# Tuning a minibinder against a bacterial PH domain

The target is a PH domain-containing protein from Bacillaceae, possibly just one domain of it. Its site combines positively charged strands with loops rich in greasy and aromatic side chains.

Target sequence: MQVTTQQIKQMLKEDEQLLATRRCSLLTYIFTFTPRPGVLAATTERLMFVGDYLIQPGELVETYDYTTIQKFRLKRGLFYPRFSLKVKGDQVQFKYLSDSQPQAFIELVNAQRKHVR

Starting binder, 94 residues: QSIVDIVIEIVEIKREEYDIDALELLELVLMMGLTKEEIIEVGDKVAERYGNESAKAIAEFLKNNPIKEFKYEDIDKVFKYIKENGVDPYDPIQ

Predicted complex (target, then binder):
């Protein structure tokens, strides 16, 4: 089942606002041939990946506080555009699936990173 | 022209426009159906031609691993090996 914007909003803290979303797949091959589809959400406090679910929303949620992000950029992949995220010396990649312009999401997230302490 | 030569040509042509990393190299060789031995050869050639440490580690992993056929579920094993060698598998071939 695809996670919805409303379901993501329900996961936020009281003063936290959802700024933008992009449908992506989290690139992992552990136990599957298929990357895990979901939504990458930029909020006023963090970048979140919320996976599509089998039973209920929230089965897969990854949170990346802006202060822990070292690098967030668009990567031109051989087969599809990718977001590349570097956190605490580890790197995570997302297959970009949205119709919207990916550069705008990158700029929004990096602007939020500059505005948080 | 061998399938290995075709993969190397793709890397040579496409790396000018695209950020090709270890994940995309592995996806390419799997999509094209290369054998374990052919993937080792690709890894050795990319390492030699471009000095790419991830490609070197891919070839080394496969040379020393009893896997008969490389599959998508083996990608995370290769990534663990690359990271254990102090190499970032997401650094592009340059």
């Amino acid at each position: 089942m695809q996670v919805t914007t409303q379901q993501i909003k329900q996961m936020l803290k009281e003063d936290e606002q959802l700024l933008a979303t992009r449908r992506c797949s989290l690139l992992t091959y552990i136990f599957t041939f298929t990357p895990r589809p979901g939504v990458l959400a930029a909020t006023t406090e963090r970048l979140m990946f919320v996976g599509d679910y089998l039973i209920q929303p929230g089965e897969l949620v990854e949170t990346y506080d802006y202060t822990t992000i070292q690098k967030f950029r668009l990567k031109r992949g051989l087969f599809y555009p990718r977001f590349s995220l570097k956190v605490k010396g580890d790197q995570v990649q997302f297959k970009y699936l949205s119709d919207s312009q990916p550069q705008a999401f990158i700029e929004l997230v990096n602007a939020q990173r500059k505005h948080v302490r | 022209q061998s399938i290995v030569d075709i993969v190397i040509e793709i890397v040579e042509i496409k790396r000018e426009e695209y950020d090709i990393d270890a994940l995309e190299l592995l996806e390419l060789v799997l999509m094209m159906g290369l054998t374990k031995e052919e993937i080792i050869e690709v890894g050795d050639k990319v390492a030699e031609r471009y000095g790419n440490e991830s490609a070197k580690a891919i070839a080394e992993f496969l040379k020393n691993n009893p896997i008969k056929e490389f599959k998508y579920e083996d990608i995370d094993k290769v990534f663990k090996y690359i990271k254990e060698n102090g190499v970032d598998p997401y650094d592009p071939i340059q």

All structures and outcomes here are computed, not measured. Every mutation is in the binder, and each mutant is compared with the working design, the best so far.

## 1. D21E, E24S and E27K

Q: Binder D21 forms a salt bridge with target K75, E24 grips target G77, L78 and R82, and E27 touches target F79 and Y80. What if all three change?

A: The mutant underperforms badly in silico, with no reliable pose. Losing negative charge beside a basic site is a plausible cause.

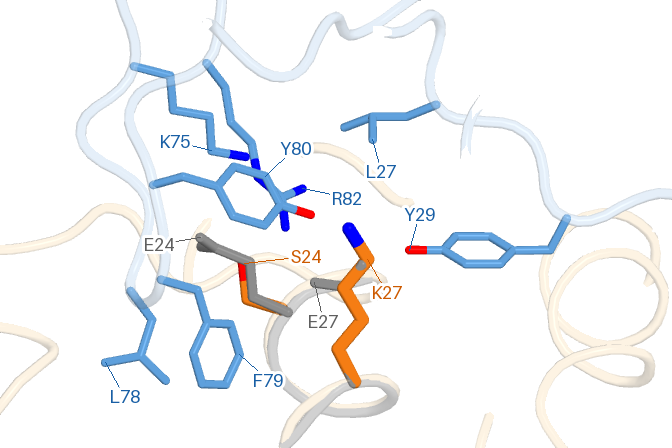
E24S and E27K overlaid on the earlier pose near target L78, F79 and R82, with old side chains gray, new ones orange and target residues blue. Dashes in these pictures mark polar contacts in a single prediction; some don't hold up in repeat predictions, and the text doesn't count them.

## 2. P92T

Q: Binder P92, in a loop, has no consistent target contact. Does threonine matter here?

A: It is predicted to be advantageous and joins the working design. T92 only grazes target R73 and K75, which explains little.

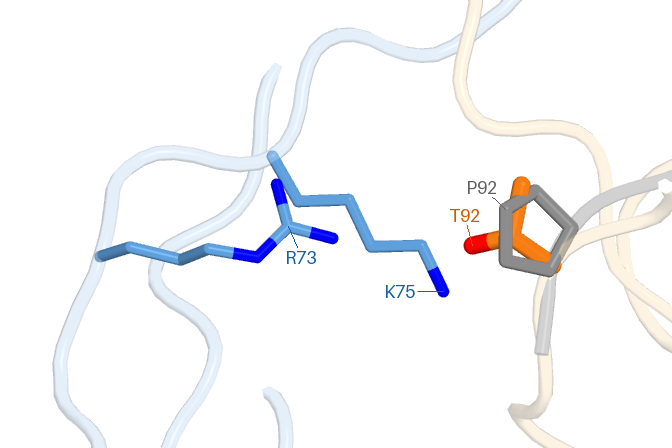
P92T with target R73 and K75.

## 3. L28N

Q: Binder L28, in helix 2, rests against target F79. What about asparagine?

A: The change is predicted to be severely damaging, leaving no dependable pose. A polar amide probably makes a poor partner for that greasy ring.

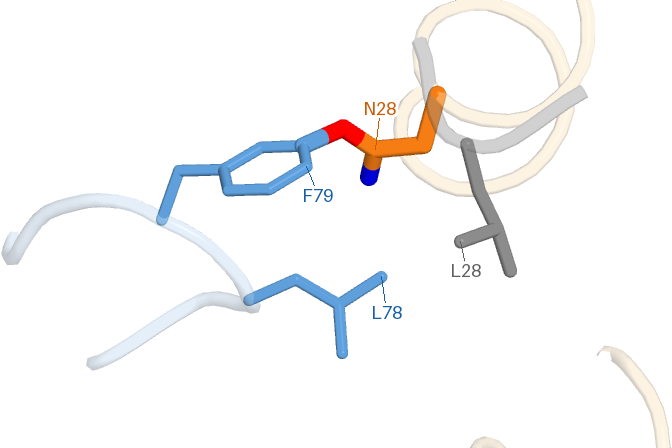
L28N with target L78 and F79.

## 4. E17D, E27V and Y90G

Q: Binder E17 brushes target R76, and E27 engages target F79, Y80 and R82. Binder Y90 lies against target Q91 and Q93, its backbone bonding to K75. What do smaller residues do?

A: They are predicted to be tolerated, with no real gain, and are not kept. D17 still brushes R76, V27 retains F79 and G90 preserves the backbone bond. New links, binder D21 to target Q93 and binder D88 to target K86, may offset the losses.

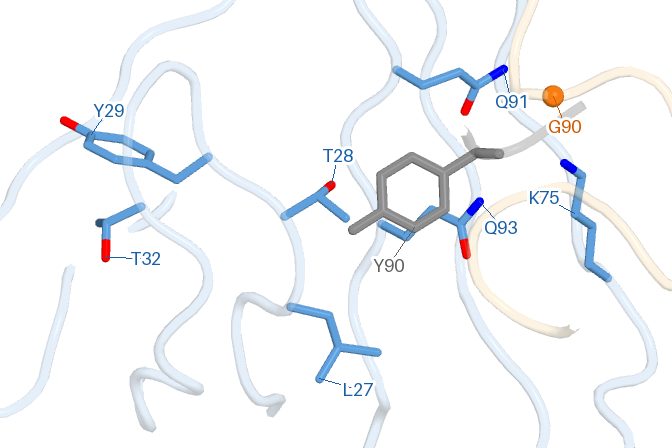
Y90G with target K75, Q91 and Q93.

## 5. D19Q, D88Q and Y90L

Q: Binder D19 pairs with target R73 and bonds to the R76 backbone, while binder D88 and Y90 meet target Q91. How does replacing them play out?

A: The mutant comes out behind in the prediction. L90 still touches Q91 and Q93, but Q19 loses R73 and R76, Q88 loses Q91, and binder E24 leaves target G77 and L78. The loop acids may help position helix 2.

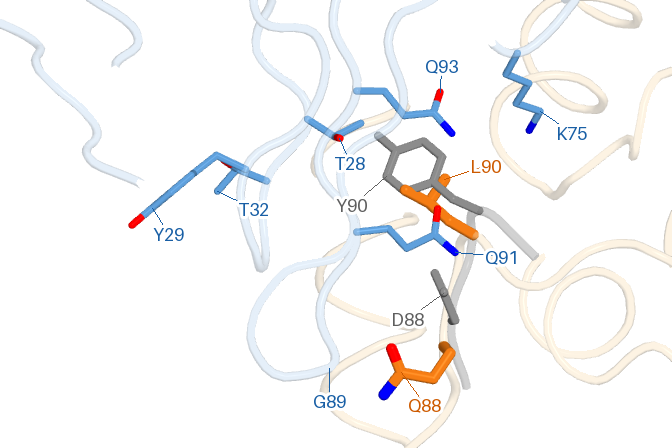
Y90L and D88Q with target G89, Q91 and Q93.

## 6. I20L, Y90Q and D91T

Q: Binder I20 leans on target L78, Y90 meets target K75, Q91 and Q93, and D91 skims target Q91. What follows from swapping them?

A: Predicted binding is far weaker, and no pose is trustworthy. The cause is unresolved, though mutant 4 suggests that losing the tyrosine ring is not enough to explain it.

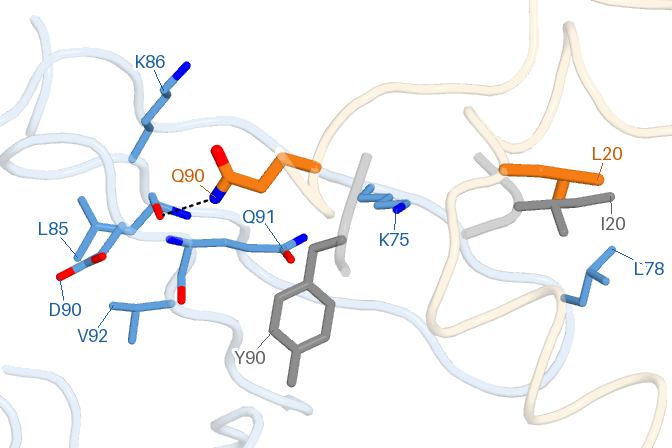
Y90Q and I20L with target K75, L78 and Q91.

## 7. Y18E, Y72I and Y90N

Q: Binder Y18 covers target R76, G77 and L78, Y72 touches target F33, and Y90 lies on target Q91 and Q93. What happens without these tyrosines?

A: The mutant falls far behind in the prediction, without a convincing pose. Lost aromatic packing at binder 18 or 72 is a reasonable suspect, but neither is tested alone.

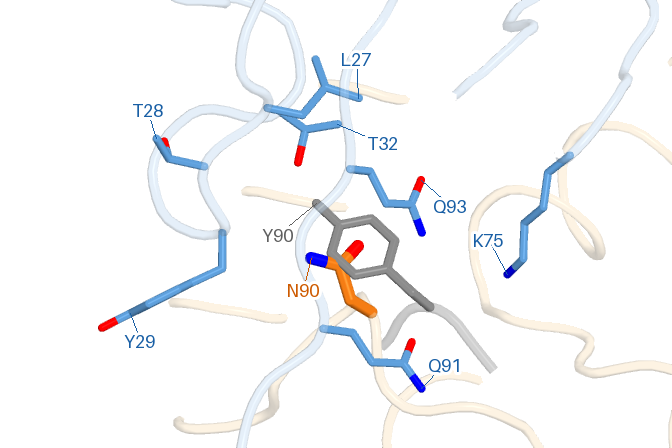
Y90N with target K75, Q91 and Q93.

## 8. E24L

Q: Binder E24 touches target G77 and L78, hydrogen-bonds to the L78 backbone and forms a salt bridge with R82. How does leucine compare?

A: It is predicted to be highly damaging, and the pose becomes uncertain. Leucine's side chain can make neither polar interaction, so packing alone seems insufficient.

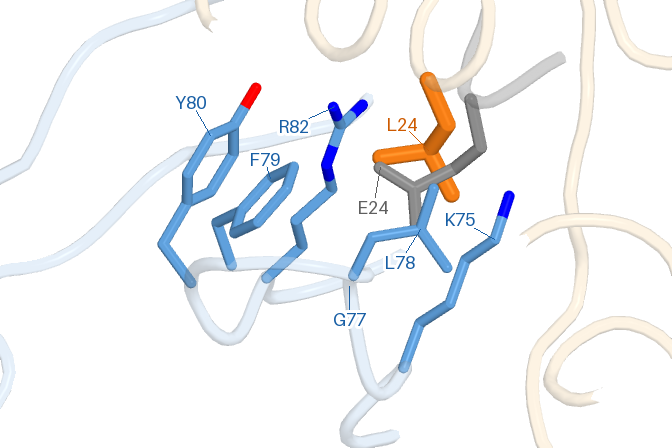
E24L with target G77, L78 and R82.

## 9. L23E, L28F and D76Q

Q: Binder L23 touches target R82, L28 meets target F79, and D76 grazes target Y29, T32 and F33. What does this trio do?

A: It underperforms in silico. E23 pairs with R82, F28 reaches L78 as well as F79, and Q76 skims F31. However, binder D21 loses target R82 and binder E27 loses its F79 packing and Y80 hydrogen bond, so new contacts may simply displace useful ones.

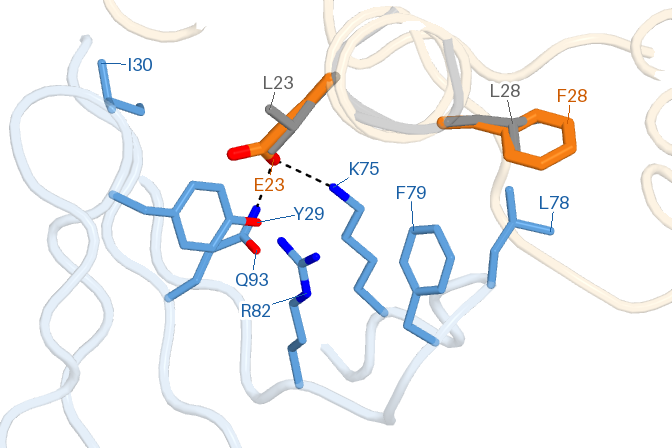
L23E and L28F near target L78, F79 and R82, with the old binder overlaid on the new pose.

## 10. K14N, E24K and E27K

Q: Binder K14 lies against target L78, while binder E24 and E27 both pair with target R82. What if K14 becomes asparagine and both acids become lysine?

A: The mutant is predicted to bind much more weakly and has no reliable pose. The new lysines probably repel R82.

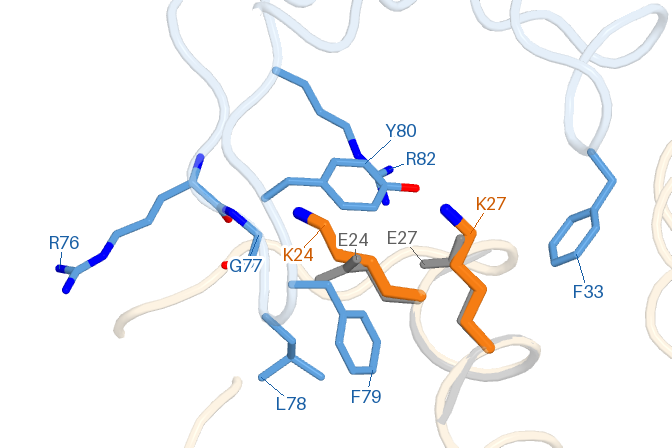
E27K and E24K overlaid on the earlier pose near target F79, Y80 and R82.

## 11. E27P

Q: Binder E27 contacts target F79, Y80 and R82 from helix 2. Does proline fit?

A: It underperforms heavily in silico, with no credible pose. Since valine is tolerated in mutant 4, helix disruption is a likelier cause than lost charge.

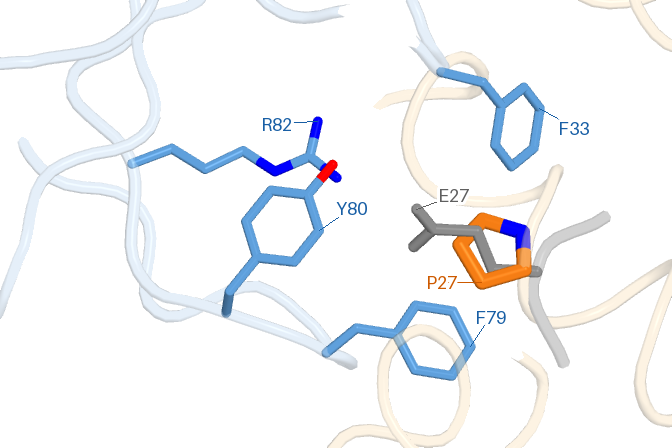
E27P with target F79, Y80 and R82.

## 12. D19N, L23V and E27S

Q: Binder D19 pairs with target R73, L23 touches target R82, and E27 reaches target F79, Y80 and R82. How do these replacements fare?

A: The mutant is predicted to bind more weakly. N19 keeps its bonds to the R76 backbone but loses the salt bridge, V23 shifts to target F33, and S27 retains only F79. Reduced charge pairing may be responsible.

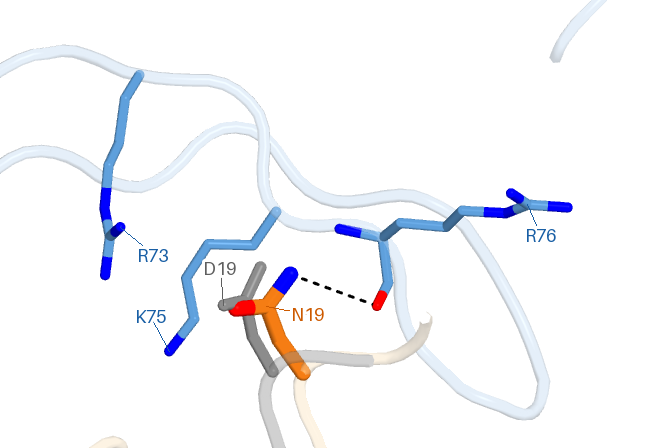
D19N with target R73, K75 and R76.

## 13. E24D

Q: Binder E24 engages target G77, L78 and R82. What if the acid is one carbon shorter?

A: The mutant comes out far ahead in the prediction and becomes the working design. D24 keeps the L78 backbone bond and the R82 salt bridge. Binder E17 and D19 gain contacts with target R76, though binder I20 loses L78 and E27 loses R82. The shorter acid may seat the binder more snugly.

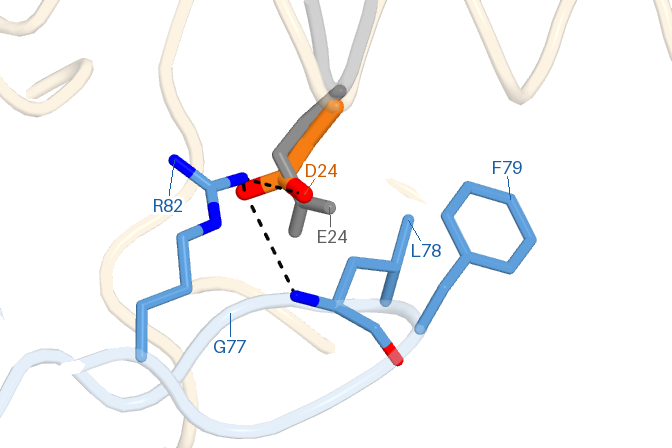
E24D with target G77, L78 and R82.

## 14. F79W

Q: The binder's own F79, in helix 5, touches target Y29. What does a larger ring do?

A: It is predicted to be damaging. W79 keeps Y29 and adds target F33, so the contacts do not explain the decline.

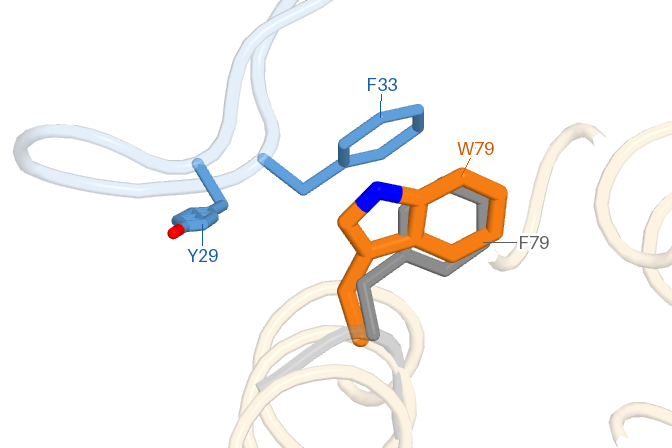
Binder F79W near target Y29 and F33, with the old binder overlaid on the new pose.

## 15. I3L, D19E and K80R

Q: Binder D19 now touches target K75 and pairs with R76, while binder I3 and K80 have no lasting target contact. Do conservative swaps register?

A: The mutant outperforms in silico, and all three mutations are carried forward. E19 pairs with R73 instead, keeping the R76 backbone bonds. Binder R80 grazes target T32, and L3 stays clear. Glutamate's reach may help, but this mutant cannot separate the effects.

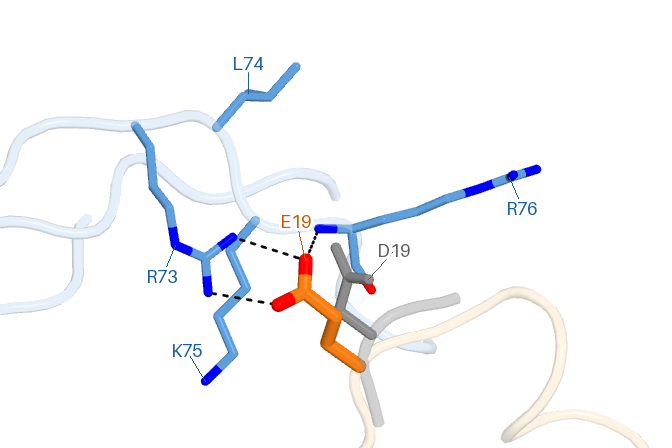
D19E with target R73, K75 and R76.

## 16. E19D

Q: Binder E19 engages target R73, K75 and R76. What happens if it alone reverts?

A: The reversion comes out behind in the prediction, so E19 stays. This supports a contribution from glutamate in mutant 15. D19 makes the same contacts, leaving the reason unclear.

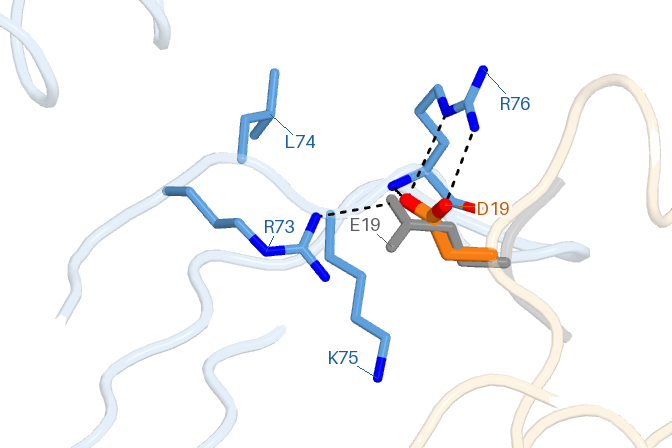
E19D with target R73, K75 and R76.

## The final design

The best design is mutant 15, carrying I3L, D19E, E24D, K80R and P92T. It is predicted to bind far more tightly than the start, with a confidently modelled interface.

Final sequence: QSLVDIVIEIVEIKREEYEIDALDLLELVLMMGLTKEEIIEVGDKVAERYGNESAKAIAEFLKNNPIKEFKYEDIDKVFRYIKENGVDPYDTIQ

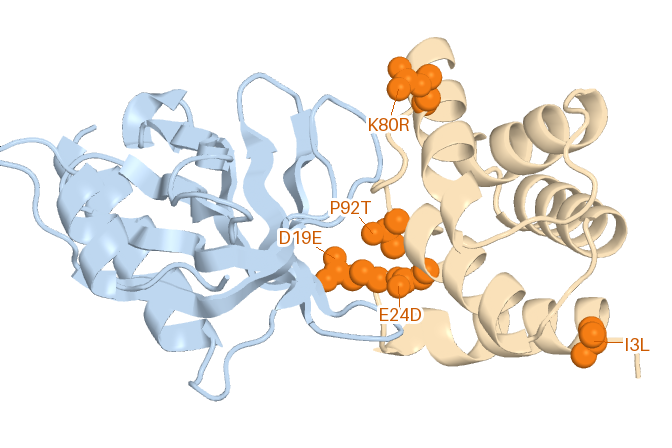
The final complex, with the target pale blue, the binder pale orange and mutated side chains as orange spheres.

## What this target wants

The predictions favor acids facing the target's basic strands. Aspartate at binder 24 reaches target R82 and the L78 backbone, while glutamate at binder 19 pairs with R73 and bonds to the R76 backbone. Binder D21 adds salt bridges to target K75 and R82. Length matters: shorter is preferred at 24, longer at 19.

The modelled interface also relies on greasy packing. Binder K14, Y18 and L28 cover target L78, and binder L28 and M31 meet target F79. Binder L23, Y72, I75 and F79 gather around target F33. Binder positions 27 and 90 look more forgiving, and threonine beats proline at 92.

The predictions argue against removing the acid at binder 24, asparagine at 28, proline at 27, tryptophan at 79 and, less certainly, lysines facing target R82. More contacts alone do not ensure a better prediction.